# Shaping a helical minibinder against Hfq

A methionine on a loop of Hfq, the bacterial RNA-binding protein, offers a flexible, sulfur-containing side chain to an approaching binder. The rest of the site combines hydrophobic strand and helix surfaces with polar groups and lysines.

The target sequence is: MDEEKKIVILMTSGPRTPWRCASPFYIAALMAANDAEVEVFFNMDGTNLIRKGIAEKICPTGEGNCFPQNGQKPKTVYDFMRDAKLAGVRFYSCRQAVDSLGLSEEELIPELDGVVPASEFAIRAMEADKLIVF

The starting design, an 89-residue minibinder, is: SDPADEIVKVFNGGKSFAESIAEVLAAAFFEAAMSDNEEEVAKLRASAGKDPEIAELVKEDLKRMKEAYEGEDSPEAKEIKAKLEKLLN

Structures and outcomes are computed rather than measured, so read every effect on binding as a prediction. Each variant is built from and compared with the reference, meaning the best design so far. All edits are in the binder, and they carry forward only when their variant becomes the reference.

## Helix 2 and its neighbours

What does F30Y do in helix 2? It is predicted to improve binding, and the variant becomes the reference. Both phenylalanine and tyrosine rest against target M44, the loop methionine, and aromatic rings generally pair well with that side chain. Tyrosine adds a hydroxyl but finds no new partner, so the contacts do not explain the gain.

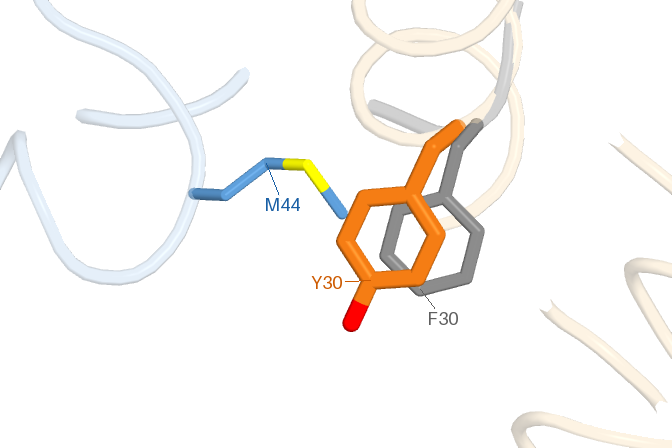
F30Y is shown beside target M44, with the old side chain in gray, the new one in orange and the target in blue. Throughout, dashed lines are the polar contacts of just the one model drawn; the discussion ignores those that don't recur across predictions.

How do E31V and E40L fare together? They bring a large predicted loss. In the reference, binder E31 lies against target N43, C94 and A97 and hydrogen bonds to the backbone of M44, while binder E40, in helix 3, bonds to the side chain and backbone of target S119. The variant cannot be placed reliably. Neither hydrocarbon side chain could supply those bonds, a likely cause, though the blame cannot be divided.

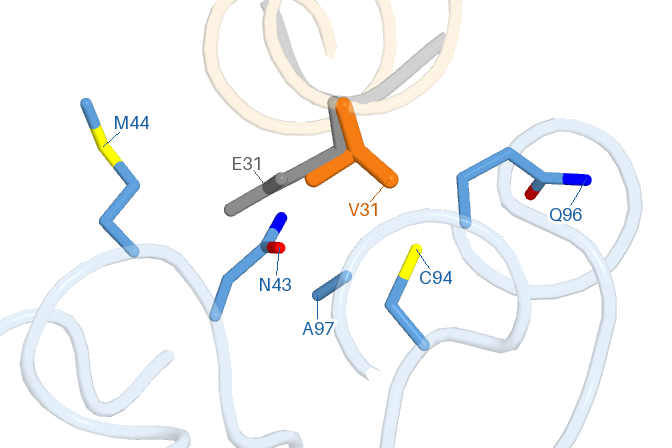
E31V is laid onto the reference pose near target N43, M44, C94, Q96 and A97.

What about S20I in helix 2 with K43Q in helix 3? This pair is predicted to be severely damaging. Binder S20 normally touches target L131, and binder K43 touches target S119, but the variant has no dependable bound arrangement. Isoleucine adds bulk and glutamine removes a positive charge; either or both could be responsible.

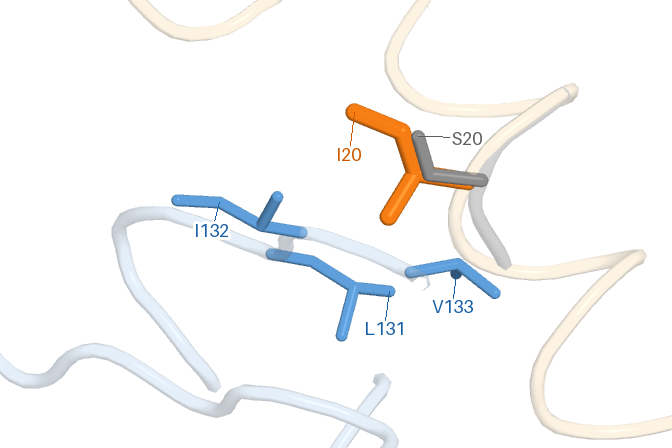
S20I is overlaid on the reference pose beside target L131, I132 and V133.

What follows from A27V, midway along helix 2? The result is a predicted gain, and V27 joins the reference. The alanine meets target N43 through a backbone hydrogen bond, whereas valine nestles against target L10, N43 and M44. Its extra methyl groups probably fill space that alanine leaves empty. Nearby, binder E31 acquires a hydrogen bond to target N43; farther off, binder D2 settles against target K5, and binder F17 leaves target L131.

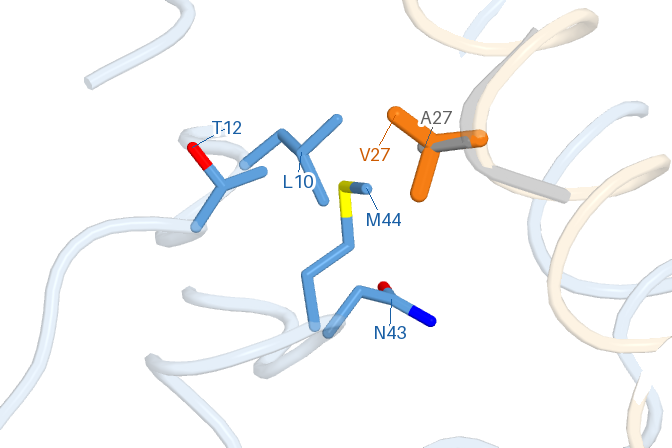
A27V appears among target L10, T12, N43 and M44.

## Helices 1 and 3 and the target's C-terminal stretch

How does the design respond to A4Y in helix 1 with N37D in the loop after helix 2? The combination is predicted to be advantageous, and both edits are kept. Alanine reaches only target M31, while tyrosine spreads across target K5, I7, M31, A36 and K130 and hydrogen bonds to the backbone of N34. A broad ring with a polar tip suits this mix of hydrophobic groups and lysine stems.

At binder position 37, a glancing contact with target Q96 becomes a hydrogen bond. Binder D2 also gains a salt bridge to target K130 and binder N12 a bond to the backbone of target V133, although binder D5 loses its bridge to target K5. Either edit could account for the gain.

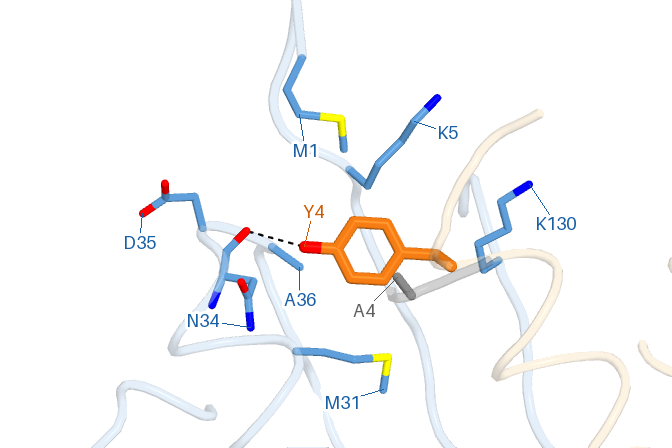
A4Y is shown with target residues including K5, M31, N34, A36 and K130.

Does L44V in helix 3 make a difference? It is predicted to be tolerated, with essentially no change, and the reference keeps leucine. Leucine touches target A118 and S119, and the shorter valine retains only S119. The contact with A118 therefore seems to contribute little.

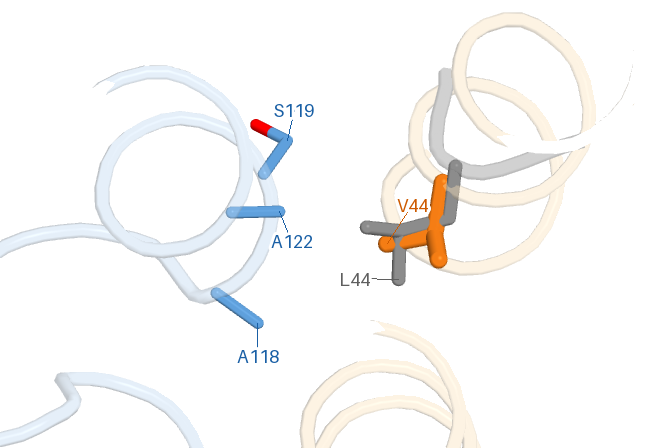
L44V sits beside target A118, S119 and A122.

What happens with two alanines, V8A and S20A? Together they are predicted to impair binding greatly. Binder V8, in helix 1, fits against target K130 and I132, but alanine only grazes L131 and I132. Binder I7 also loses target M31. Position 20 keeps its contact with target L131, which makes the reduced packing at position 8 the likelier cause, though neither edit is tested alone.

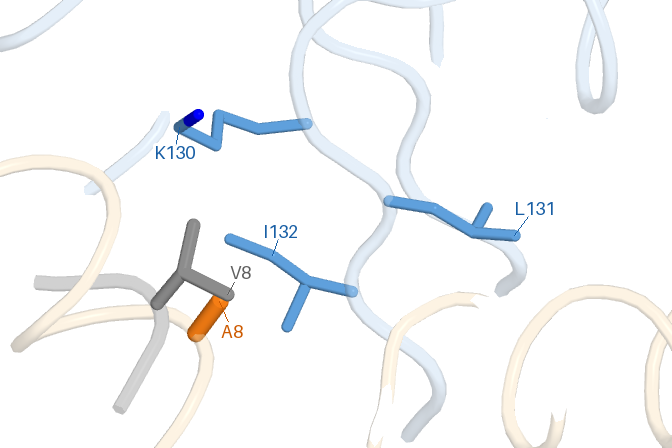
V8A faces target K130, L131 and I132.

Where does S20V paired with S47L lead? It gives a predicted gain, and both edits enter the reference. Valine keeps serine's contact with target L131 and adds V133. In helix 3, binder S47 scarcely reaches target I123 and M126, whereas leucine rests on I123. Binder F11 also picks up target S23, P24 and I132, while binder I7, N12 and F17 shed contacts.

Both edits put hydrocarbon against hydrophobic surface, so neither can claim the credit alone. The earlier S20I came with K43Q, which leaves open whether isoleucine is too large here.

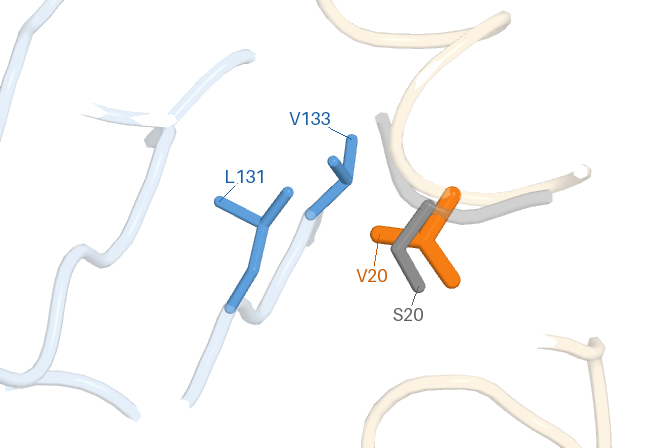
S20V lies next to target L131 and V133.

What is the effect of Y30L together with L44F? A large loss is predicted. The reference sets Y30 against target M44 and L44 against target S119, and the variant yields no trustworthy complex. Removing the ring beside the methionine may weaken packing, or adding one to helix 3 may crowd the interface.

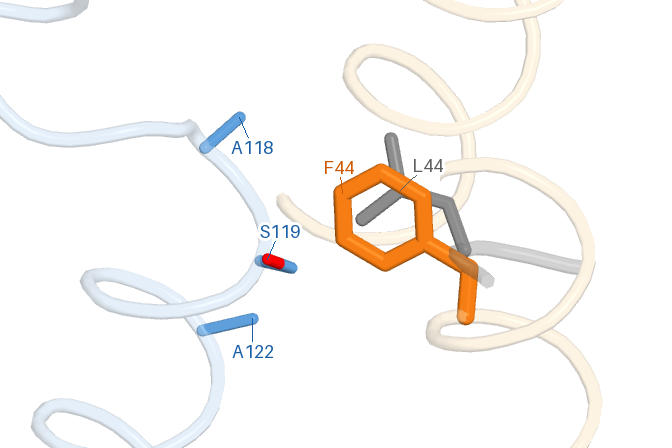
L44F is drawn with target A118, S119 and A122.

## Along the binding face of helix 2

How does E31D, which keeps the charge on a shorter side chain, compare? It is predicted to impair binding. Aspartate still hydrogen bonds to target N43 and touches C94 and A97, but it gives up the packing against N43 and the bond to the M44 backbone. Binder V24 also loses target L10. Glutamate's extra methylene appears to provide the reach this site needs.

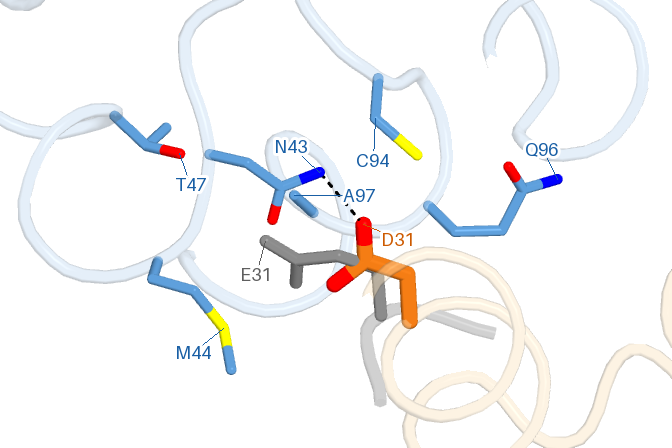
E31D is surrounded by target N43, M44, T47, C94, Q96 and A97.

And the same exchange two turns earlier, E23D? It too produces a predicted loss. Binder E23 leans on target V133, which aspartate hardly reaches, and binder F11 loses target S23, P24 and I132. Since V133 is nonpolar, the useful part of this glutamate is probably its carbon stem: a charged residue can also serve as packing.

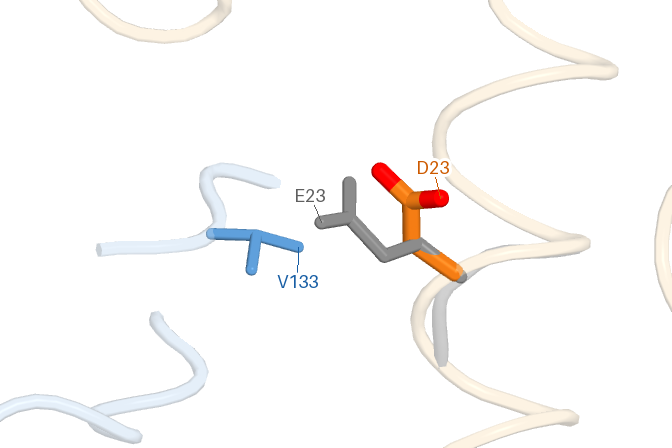
E23D is shown beside target V133.

What comes of I7V in helix 1 with A28P in helix 2? The pair is predicted to be highly damaging. Binder I7 contacts target I27 in the reference, and binder A28 sits against target A118 and F121; the variant's placement is too uncertain to read. Proline lacks the backbone NH that a helix uses for hydrogen bonding, so distortion is plausible, but shortening position 7 may contribute.

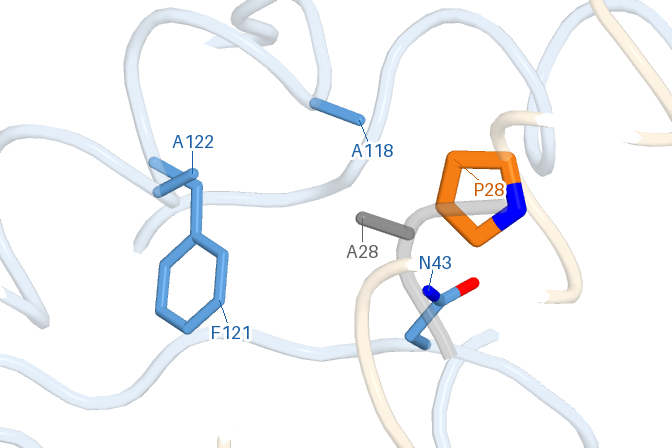
A28P appears near target N43, A118, F121 and A122.

How does I21P behave on its own? It causes a large predicted loss. Isoleucine fits against target M126 and L131, while proline merely brushes them, and binder V24 loses target A125. The edit removes hydrophobic packing and may also strain helix 2.

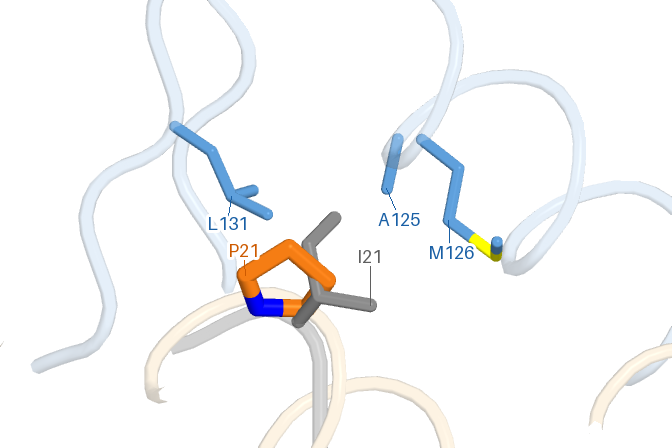
I21P faces target A125, M126 and L131.

What if Y30V is combined with L44Q? This is predicted to impair binding sharply. No reliable complex emerges to show what becomes of the contacts of binder Y30 with target M44 and binder L44 with target S119. Both variants that remove the ring at position 30 fare badly, suggesting that it matters. Each also changes position 44, however, and tolerance of valine there need not extend to glutamine or phenylalanine.

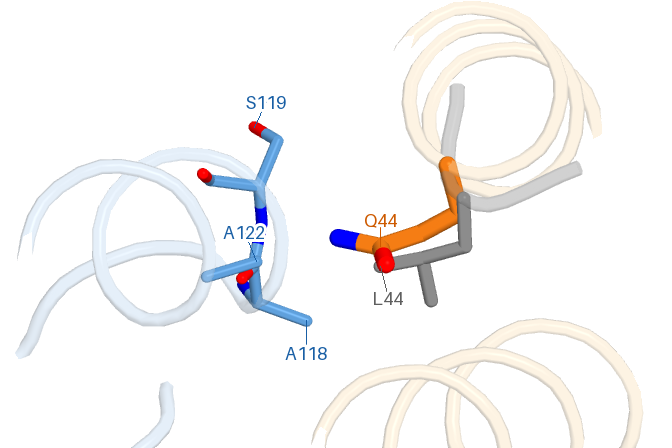
L44Q is shown alongside target A118, S119 and A122.

## From the lysine patch to the centre

What does D2T do in the binder's N-terminal loop? It is predicted to be damaging. Aspartate forms salt bridges with target K5 and K130, whereas threonine makes no lasting contact with Hfq. A neutral side chain presumably forfeits the attraction to these positive charges.

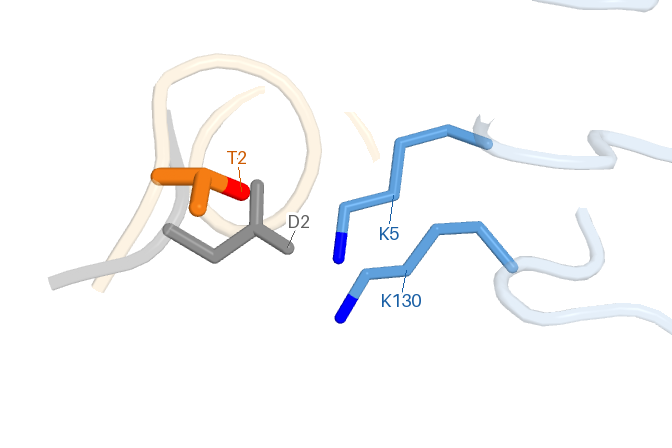
D2T is drawn with target K5 and K130.

How do D5Y and E31I perform as a pair? They lead to a large predicted loss. In the reference, binder D5 forms a salt bridge with target K130, and binder E31 hydrogen bonds to target N43 and the M44 backbone. The variant finds no convincing position on the target. Each edit removes a carboxylate with a polar partner, so both are plausible causes.

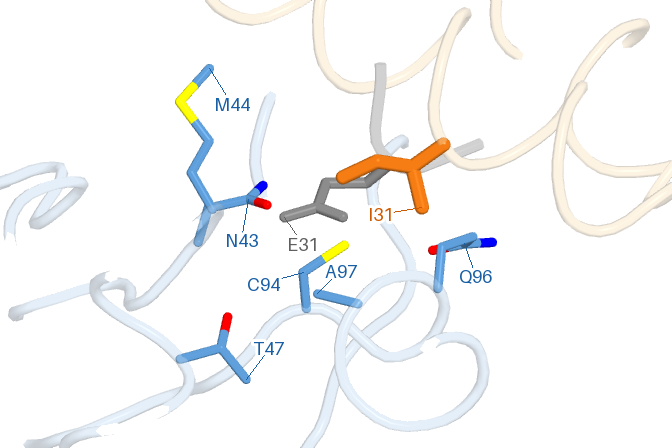
E31I appears among target N43, M44, T47, C94, Q96 and A97.

What results from Y4F with E31L? The variant is predicted to impair binding severely. Phenylalanine preserves tyrosine's packing on target K5, I7, M31 and K130 and touches N34 and A36, but loses the bond to the N34 backbone. Leucine only skims target N43, C94 and Q96, with none of glutamate's hydrogen bonds. Given the result for E31D, position 31 probably bears much of the cost, though the missing hydroxyl may add to it.

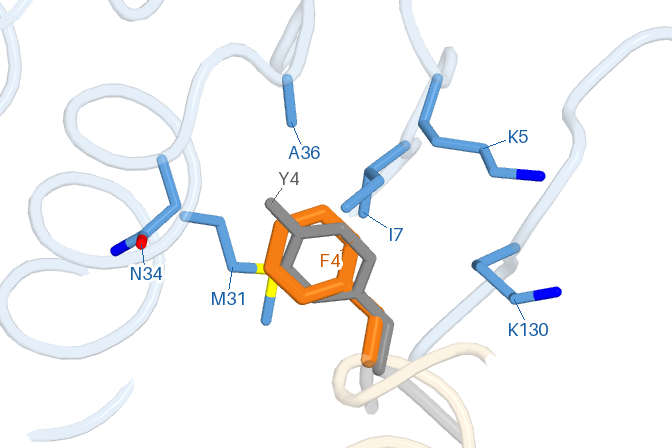
Y4F is shown with target K5, I7, M31, N34, A36 and K130.

How does V24R in helix 2 turn out? It is predicted to be very damaging. Valine occupies a hydrophobic patch made of target L10, F121, A125 and L131, and with arginine no credible bound structure is obtained. A long, charged side chain probably lacks both room and a countercharge there.

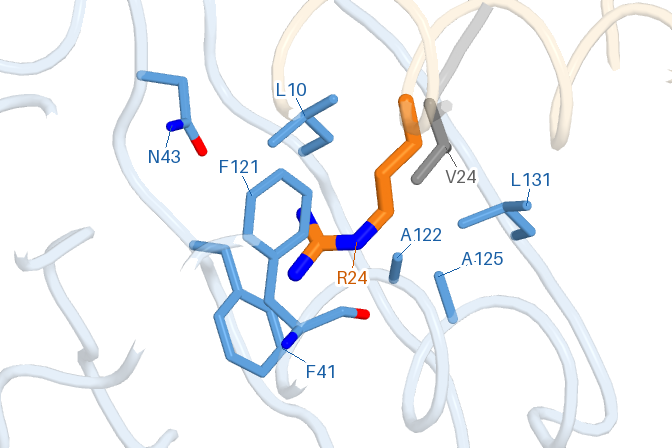
V24R is laid onto the reference pose among target residues including L10, F121, A125 and L131.

## The whole interface

The best design overall carries A4Y, S20V, A27V, F30Y, N37D and S47L. It shows a large predicted gain over the start, and its interface is modelled with confidence.

Its sequence is: SDPYDEIVKVFNGGKSFAEVIAEVLAVAFYEAAMSDDEEEVAKLRALAGKDPEIAELVKEDLKRMKEAYEGEDSPEAKEIKAKLEKLLN

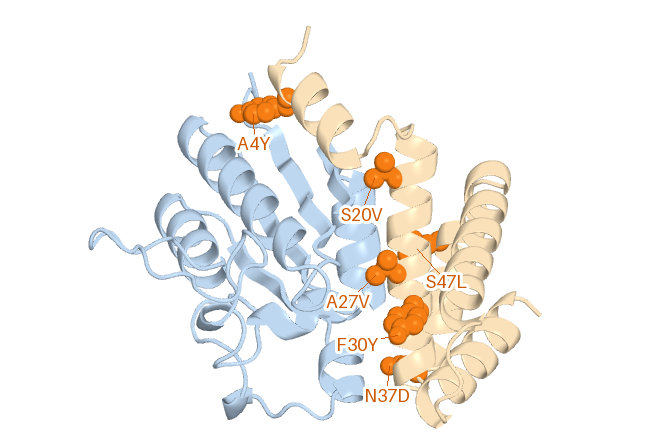
The final complex shows the target in pale blue and the binder in pale orange, with side chains that differ from the start as orange spheres.

The predictions favor a helix 2 with branched hydrophobic side chains at binder positions 20, 21, 24 and 27, covering target L10, F121, M126, L131 and V133. Beside target M44, they favor tyrosine at binder position 30 and a glutamate at 31 that reaches the loop's polar groups. Glutamate is also preferred to aspartate at position 23.

At the binder's N-terminal end, the favored design sets acidic residues at 2 and 5 against the target lysines, with tyrosine at 4 and hydrophobic residues at 7, 8 and 11. Elsewhere it uses D37 and E40 to hydrogen bond with target Q96 and S119, and L47 to cover target I123, while position 44 accepts leucine or valine. Many of these preferences rest on paired edits or contacts alone and are less certain.

The predictions argue against proline in helix 2, arginine in the hydrophobic centre, shortening the glutamates at 23 and 31, and replacing a carboxylate that has a polar partner with a side chain unable to make the same bonds.